The binder covers a largely helical surface of a bacterial four helix bundle protein, where charged and polar side chains mix with hydrophobic ones beside a short loop.

Target sequence: MKPHKKLNSWIKSFEFVKEIYLVTRQFPAEEKFGITSQIRRASVSVPVNIAKGAARKGLKEFIHFLHISLGSLSELDTLILLSKELNFITDKNFEQLIEKLDVIGKLIYGLIKNLESRLANQ

Starting antibody Fv: VH: QVQLVQSGAEVKKPGASVKVSCKASGYTFRKYLLHWVRQAPGQGLEWMGRILFDEGLTKYAPRLQDRVTMTRDTSTSTVYMELSSLRSEDTAVYYCARLFNLRDNREYWGQGTTVTVSS VL: DVVMTQSPLSLPVTLGQPASISCKSSQSVPDDFLNSNLNWFQQRPGQSPRRLIYEISNRDSGVPDRFSGSGSGTDFTLKISRVEAEDVGVYYCMQETPTGLTFGQGTRLEIK

Here is the predicted structure of the unmutated complex.
């Protein structure tokens, strides 16, 4: 098993991509290359960058890729709120997505802090 | 445990305003929505609107949007609903409700606040 | 605007017999599990409403298994397999859309 597949941050973000694709199926057709494309791309970036970082040799490189994933989570937070304000998703969808995003962010942040501690002890 | 506690009954004259409060306890509301639903005597439930607690963003039923304002106070975990230019048909029980909770998939309703509009 | 139409509006039932309440929506309810938004509420006399069913067919915590929900598209049904005295009250369907919530008119369930 590749090392990233054991990380809760990767597992949760991977499942989250599937939810984003399901929810965005109902977005207006004119958004196919607009917000639909943008939100899907940001969601994929999260687990992909966790995987890329986990494949690196050094802890500094891993932390770097985890910060890229955090940037994509911030993008997702904004796009999900915008989708709610444009009436593309229900309040129920909004609450479900935001709660899962928060869980993923906490997992990534915790991993960063663990890796930073390991660097300090080297 | 979660509780939604509303302010007490109000008697108002036509043309006045009423402000009903709803205080949450038992957890932090920061990422969740609170809905307001009213019920006139002998009538069904009517959705009035909702507020996103953390950002303060609101959405109102089109029928009421010119007269309803929802606000919140994050320091007290309290949401307010204000209805202006009161009419006799605004006589109702007003409920605040949390209709979705991801953690336990459970809804919560306040006890209701009776607002009576009479001359 | 979504319109939710319930039938019957008054439902007298003999204790122990089944009951069925229909709800029709003017707009199709998505059958996407993240976007399923059809719910059923019960309001006993003098009480706040209580959710029975969420997402078309899922019972809320503490709801007896004699309550069941079904349906798709625009047509939905709440069934009570055996009516008990505590089931007296008004039942509402509710649909959530991106623009807000809409309740049906209510169905008053009474014991004959």
């Amino acid at each position: 098993m590749k090392p990233h597949k054991k990380l809760n941050s990767w597992i949760k973000s991977f499942e989250f991509v599937k939810e984003i694709y399901l929810v965005t199926r109902q977005f207006p057709a004119e958004e196919k290359f607009g917000i639909t494309s943008q939100i899907r791309r940001a969601s994929v970036s999260v687990p992909v960058n966790i995987a890329k970082g986990a494949a690196r040799k050094g802890l500094k490189e891993f932390i770097h890729f985890l910060h890229i994933s955090l940037g994509s989570l911030s993008e997702l937070d904004t796009l999900i709120l915008l989708s709610k304000e444009l009436n593309f998703i229900t309040d129920k969808n909004f609450e479900q997505l935001i709660e899962k995003l928060d869980v993923i962010g906490k997992l990534i942040y915790g991993l960063i802090k663990n890796l930073e501690s390991r660097l300090a002890n080297q | 445990q979660v509780q939604l506690v509303q302010s007490g009954a109000e008697v108002k004259k036509p043309g006045a305003s009423v402000k009903v409060s709803c205080k949450a306890s038992g957890y932090t509301f920061r990422k969740y929505l609170l809905h307001w639903v009213r019920q006139a005597p002998g009538q069904g439930l009517e959705w009035m609107g909702r507020i996103l607690f953390d950002e303060g963003l609101t959405k109102y039923a089109p029928r009421l949007q010119d007269r309803v304002t929802m606000t919140r106070d994050t320091s007290t975990s309290t949401v307010y609903m204000e209805l202006s230019s009161l009419r006799s048909e605004d006589t109702a029980v007003y409920y605040c409700a949390r209709l979705f909770n991801l953690r336990d998939n459970r809804e919560y309703w306040g006890q209701g606040t009776t607002v009576t509009v009479s001359s | 605007d979504v319109v939710m139409t319930q039938s019957p509006l008054s439902l007298p039932v003999t204790l122990g017999q089944p009951a069925s309440i229909s709800c029709k929506s003017s707009q199709s309810v998505p059958d996407d599990f993240l976007n399923s938004n059809l719910n059923w509420f019960q309001q006993r006399p003098g009480q706040s409403p209580r959710r029975l069913i969420y997402e078309i067919s899922n019972r809320d915590s503490g709801v007896p298994d004699r309550f069941s929900g079904s349906g798709s598209g625009t047509d939905f049904t709440l069934k009570i397999s055996r009516v008990e005295a505590e089931d007296v009250g008004v039942y509402y369907c509710m649909q959530e859309t991106p623009t807000g919530l809409t309740f049906g008119q209510g169905t008053r369930l009474e014991i004959k």

All structures and effects on binding here come from a computer model, and none is measured. Numbering is sequential along each chain. Binder residues are marked VH or VL, and unmarked residues are the target's. Each candidate is built on, and compared with, the incumbent, the best design so far.

## Candidate 1

Say we engineer VL P30H into the binder. Gain, loss, or no real change in binding?

Prediction: Gain. In CDR-L1, proline only grazes target Q26, whereas histidine's polar ring hydrogen bonds to it. VL D32 also gains a hydrogen bond to N93. Together these probably outweigh a lost backbone bond between VL S36 and K92. The change is kept.

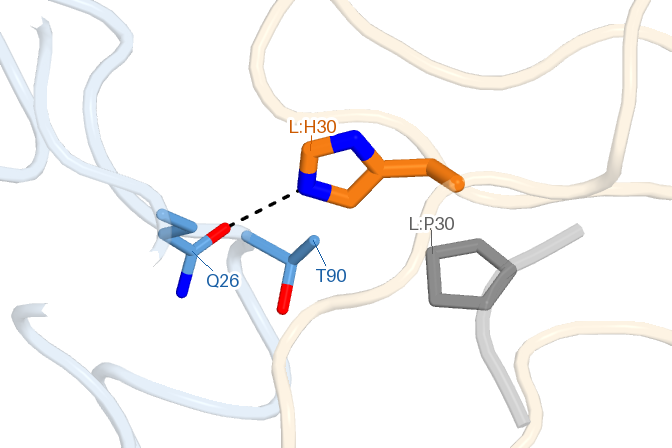
VL P30H near target Q26 and T90, with the old binder overlaid on the new pose, the old side chain gray, the new orange and target residues blue. Dashes in these pictures mark polar contacts in a single prediction; the text counts only contacts that most of the models share.

## Candidate 2

With VH R50Y, would the binder hold the target more firmly?

Prediction: No, far less firmly. This CDR-H2 arginine forms salt bridges with target E85 and D91, which neutral tyrosine cannot do. Lost charge is a plausible cause, but the model cannot place this candidate reliably. The incumbent stays.

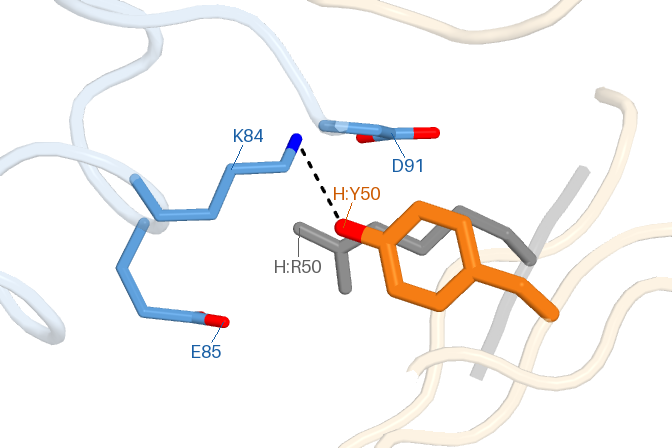
VH R50Y with target K84, E85 and D91.

## Candidate 3

Does the VH H35Y + VH K59L variant gain or lose affinity?

Prediction: It loses a great deal. The CDR-H1 histidine brushes target D91, and the CDR-H2 lysine hydrogen bonds to N87. Tyrosine may crowd the site, and leucine's side chain cannot hydrogen bond, but no trustworthy complex emerges to inspect. Both changes are dropped.

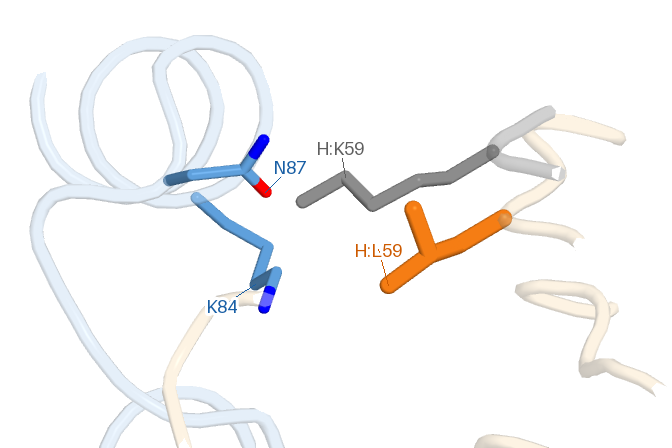
VH K59L with target K84 and N87.

## Candidate 4

Which word fits binding with VH K31R: stronger or weaker?

Prediction: Stronger. At this CDR-H1 position, both residues pair with target D77 and rest against I98, so their own contacts do not explain the gain. Nearby VH F29 now reaches D102, perhaps reflecting a better seated loop. Arginine is carried forward.

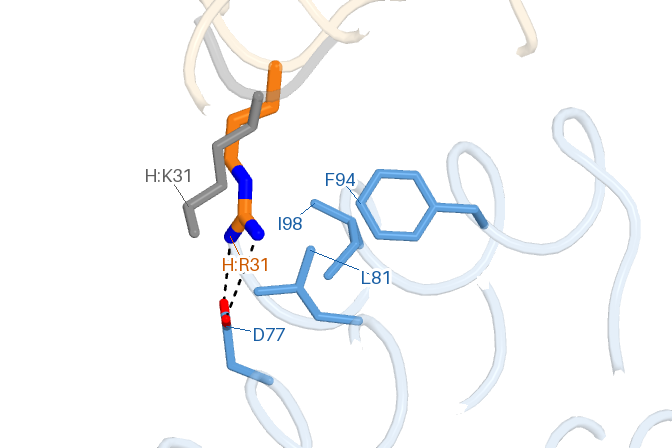
VH K31R with target D77, L81, F94 and I98.

## Candidate 5

Does VL F33W + VL N35Q compromise recognition of the target?

Prediction: Yes, severely. In CDR-L1, phenylalanine lies against target L22, R25 and Q26, while tryptophan only skims the first two. Asparagine touches K92 and hydrogen bonds to Q96, while glutamine finds no lasting partner. Neighboring bonds to Q26 and N93 also disappear, suggesting that the added bulk unsettles the loop. Neither change is kept.

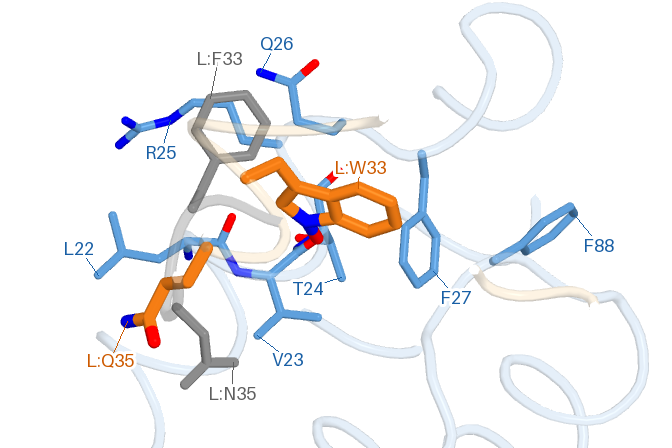
VL F33W + VL N35Q with target L22 through F27, and F88.

## Candidate 6

Consider VH E55L + VL L101H. Does it raise, lower, or preserve binding?

Prediction: Raises it. The CDR-H2 glutamate hardly meets target L81, but leucine settles against it, a natural hydrophobic pairing. In CDR-L3, histidine reaches D91 where leucine has no stable contact. CDR-H3 also adds contacts with Q96 and E99. Either change could be responsible, and both are kept.

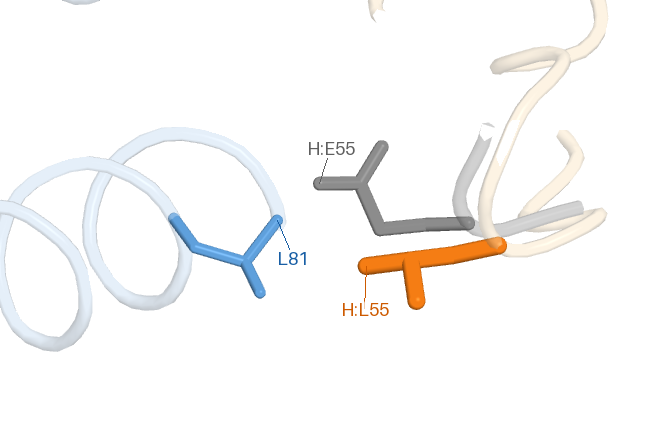
VH E55L with target L81.

## Candidate 7

Say we introduce VH L34M + VH L102Y. Gain, loss, or no real change?

Prediction: Gain. In CDR-H3, tyrosine retains leucine's contacts with target Q96 and E99 and extends to K100. Its broad ring may suit the carbon stems of these polar side chains. VH position 34 in CDR-H1 makes no persistent target contact either way, though methionine could help indirectly. Both changes join the incumbent.

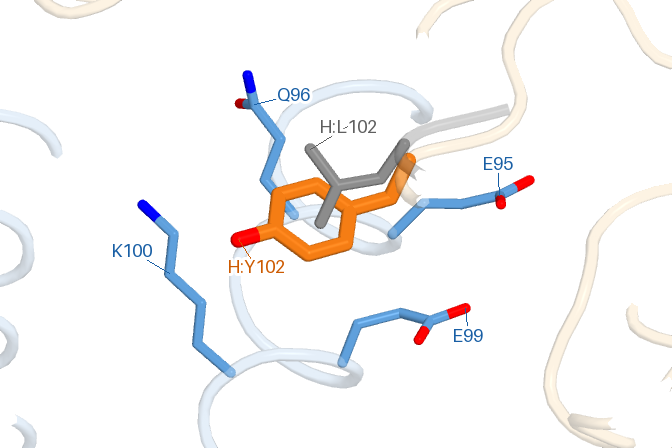
VH L102Y with target E95, Q96, E99 and K100.

## Candidate 8

Would VH L52V + VL H101N give a firmer hold?

Prediction: No, a looser one. In CDR-H2, the shorter valine scarcely reaches target F94, against which leucine sits. In CDR-L3, asparagine loses the hydrogen bond that histidine now makes to D91. Both replacements appear too short, and the incumbent stands.

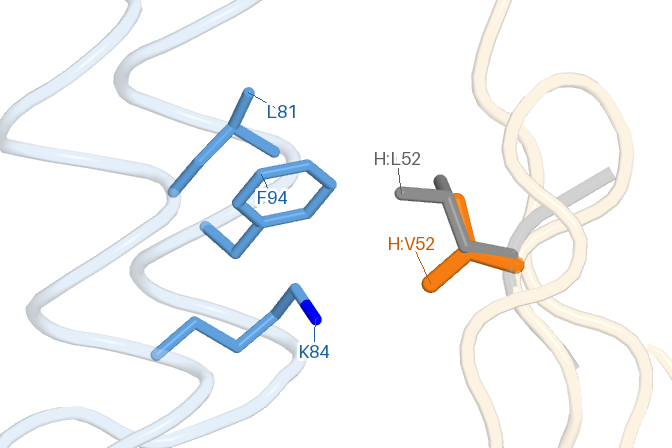
VH L52V with target L81, K84 and F94.

## Candidate 9

Is affinity gained or lost with VH Y102L + VL E96D?

Prediction: Lost. Returning to leucine gives up target E99 and K100, leaving Q96. The CDR-L3 glutamate hydrogen bonds to the backbone of D91 and K92, while aspartate, one carbon shorter, keeps only a contact with T90. Reaching that backbone may be worth placing an acid near D91. The pair is discarded.

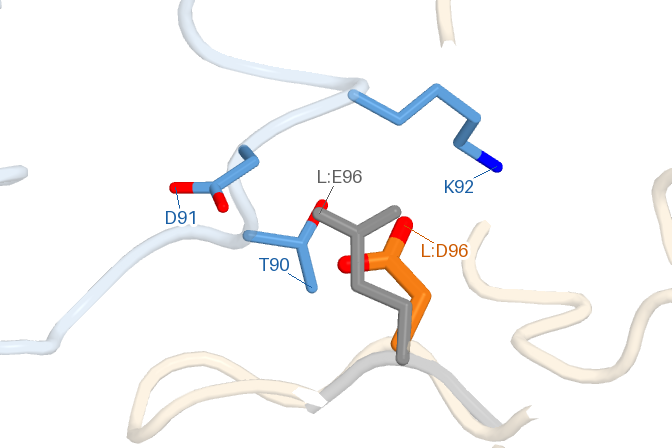
VL E96D with target T90, D91 and K92.

## Candidate 10

Is binding stronger or weaker with VH F29V + VH R98H?

Prediction: Weaker. The CDR-H1 phenylalanine spans target I98, E99 and D102, whereas the small valine just brushes E99. In CDR-H3, arginine's salt bridge to E95 gives way to a hydrogen bond and packing from the mostly neutral histidine. Lost surface and lost charge could each matter. Neither change is adopted.

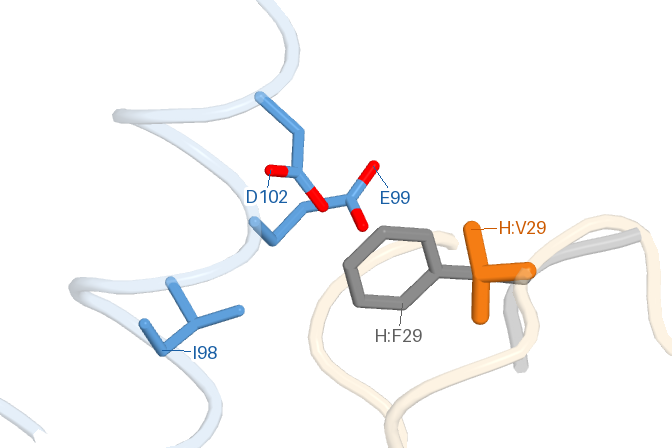
VH F29V with target I98, E99 and D102.

## Candidate 11

Does VH R98K compromise recognition?

Prediction: No, recognition is essentially unaffected. Lysine preserves the salt bridge to target E95, suggesting that either long, positive side chain serves here. A new hydrogen bond from VH Y27 to E99 brings no clear advantage, and the incumbent keeps its arginine.

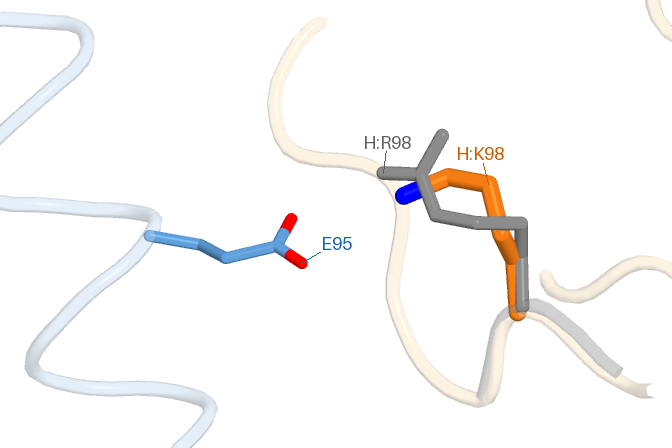
VH R98K with target E95.

## Candidate 12

Consider VH L52R + VL T99S. Is binding raised, lowered, or preserved?

Prediction: Sharply lowered. Arginine still meets target F94, but brings charge to a hydrophobic patch. In CDR-L3, serine lacks threonine's methyl group and loses N87. VH L55 also leaves L81, and VH F29 leaves I98 and D102, so the disturbance seems to spread. Both changes are rejected.

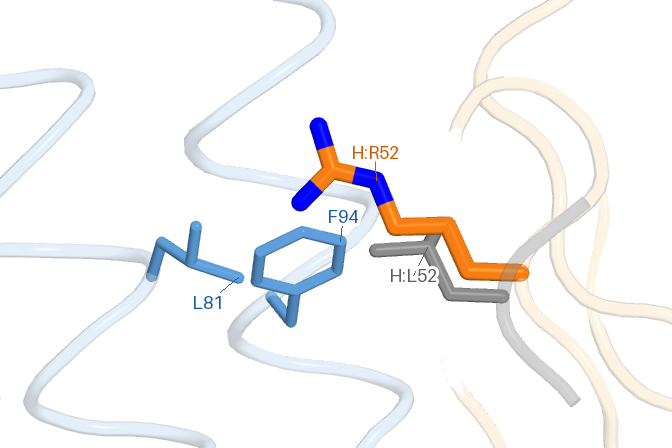
VH L52R with target L81 and F94.

## Candidate 13

Say we build in VH R31K + VL P98F. Gain, loss, or no real change?

Prediction: A large loss. Lysine keeps target D77 and I98, though it undoes an earlier favorable change. The CDR-L3 proline nestles against the loop from N87 to T90 and makes a backbone hydrogen bond with K84. Phenylalanine retains only N87, and the binder shifts. Proline's compact, rigid ring probably fits this loop better. The incumbent remains.

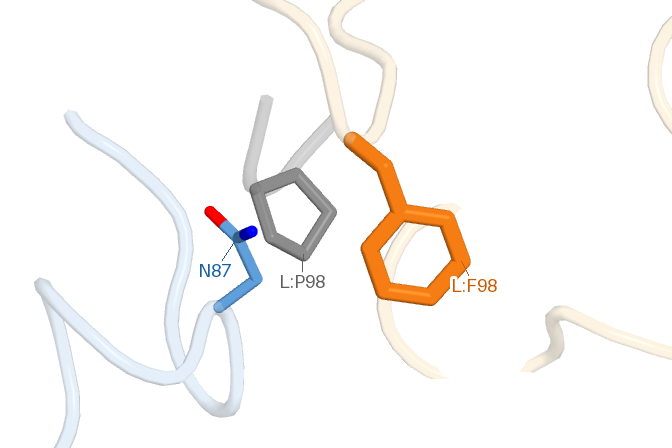
VL P98F with target N87, the old binder overlaid on the new pose.

## Candidate 14

Would the binder hold on more firmly with VH R98I?

Prediction: No, less firmly. Isoleucine forfeits the salt bridge to target E95 and puts nothing in its place, while CDR-H1 loses contacts with D91, I98 and D102. Since lysine is tolerated, this single change points to a need for positive charge with enough reach. Arginine stays.

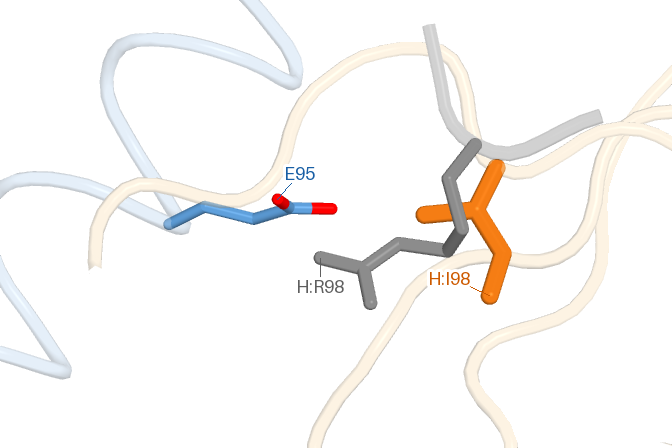
VH R98I with target E95.

## Candidate 15

Does the VH R98H + VL E55Q variant gain or lose affinity?

Prediction: It loses affinity. Histidine again trades the salt bridge with target E95 for a hydrogen bond and packing. In CDR-L2, glutamate pairs with K92, which neutral glutamine hardly reaches. The binder moves, and VH R50 loses its bridge to D91. Poorer charge pairing is a likely cause, and neither change is kept.

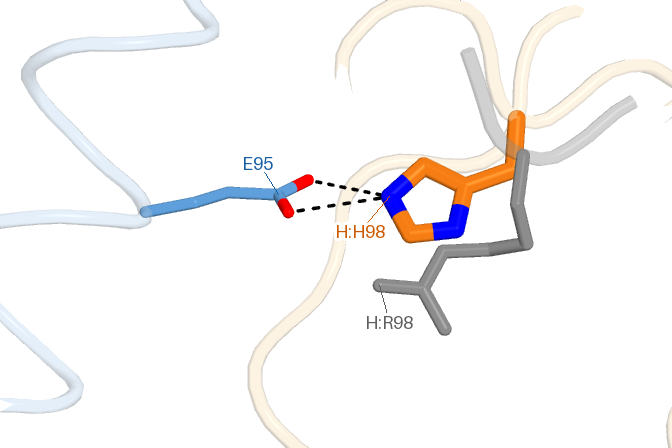
VH R98H with target E95.

## Candidate 16

Stronger or weaker: which describes binding with VL L34Y + VL E55Q?

Prediction: Weaker. In CDR-L1, tyrosine covers target E19, L22 and V23 as leucine does, and adds a backbone hydrogen bond with N93. However, VL H30 and VL D32 lose their bonds to Q26 and N93, and glutamine touches K92 without the salt bridge. These losses appear to outweigh the gains, and the incumbent holds.

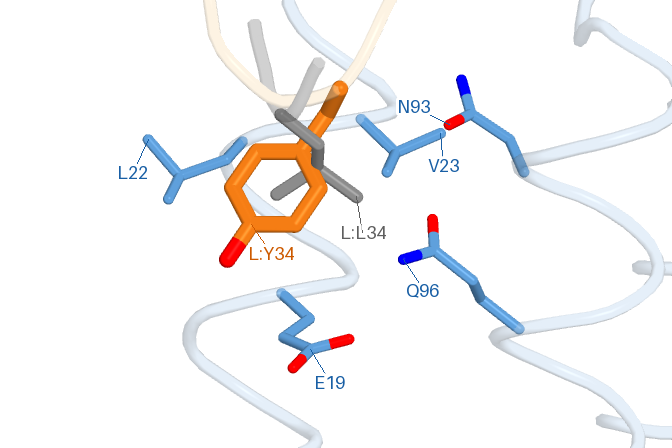
VL L34Y with target E19, L22, V23, N93 and Q96.

## Candidate 17

Does VH R50K compromise recognition of the target?

Prediction: Yes, severely. Lysine still forms a salt bridge with target D91, so charge alone cannot explain the result. Elsewhere, VH H35 loses D91 and VH F100 loses E95. With tyrosine also faring badly, arginine's flat tip and multiple hydrogen bond donors may be what organizes this region. The change is dropped.

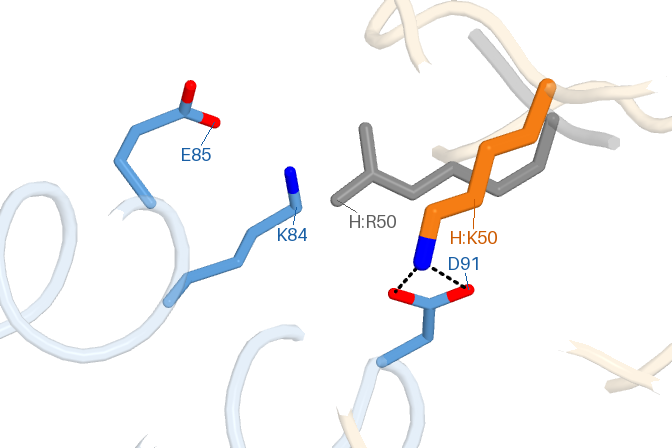
VH R50K with target K84, E85 and D91.

## What the target favors

The best design is candidate 7, predicted to bind far better than the start, with a confidently modelled interface. It carries VH K31R + VH L34M + VH E55L + VH L102Y + VL P30H + VL L101H.

Final sequence: VH: QVQLVQSGAEVKKPGASVKVSCKASGYTFRRYLMHWVRQAPGQGLEWMGRILFDLGLTKYAPRLQDRVTMTRDTSTSTVYMELSSLRSEDTAVYYCARLFNYRDNREYWGQGTTVTVSS VL: DVVMTQSPLSLPVTLGQPASISCKSSQSVHDDFLNSNLNWFQQRPGQSPRRLIYEISNRDSGVPDRFSGSGSGTDFTLKISRVEAEDVGVYYCMQETPTGHTFGQGTRLEIK

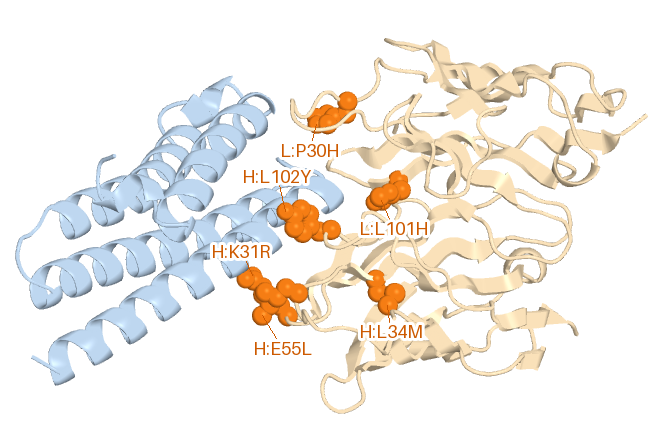
The final complex, target pale blue and binder pale orange, with side chains that differ from the start as orange spheres.

The predictions favor complementary charges around target D91, K92 and E95. D91 calls for arginine at VH 50, while E95 accepts arginine or lysine at VH 98. Glutamate at VL 55 appears to suit K92, though that evidence comes from paired changes. Near D77, arginine at VH 31 does better than lysine.

Around these charges, the predictions favor close packing, judging again from paired changes: leucines at VH 52 and VH 55 against F94 and L81, and aromatic rings at VH 29 and VH 102 along the helix from Q96 to D102. In CDR-L3, they favor proline at VL 98 against the target loop, glutamate at VL 96 to reach the backbone, and histidine at VL 101 beside D91. In CDR-L1, histidine at VL 30 gives Q26 a hydrogen bond partner.

The modelled outcomes argue against removing the central salt bridges, shortening side chains that just reach their partners, putting charge against F94, or adding bulk at VL 33 to 35 and VL 98. Even a conservative swap needs checking at each site: lysine in place of arginine is predicted to be neutral at VH 98, worse at VH 31 and far worse at VH 50.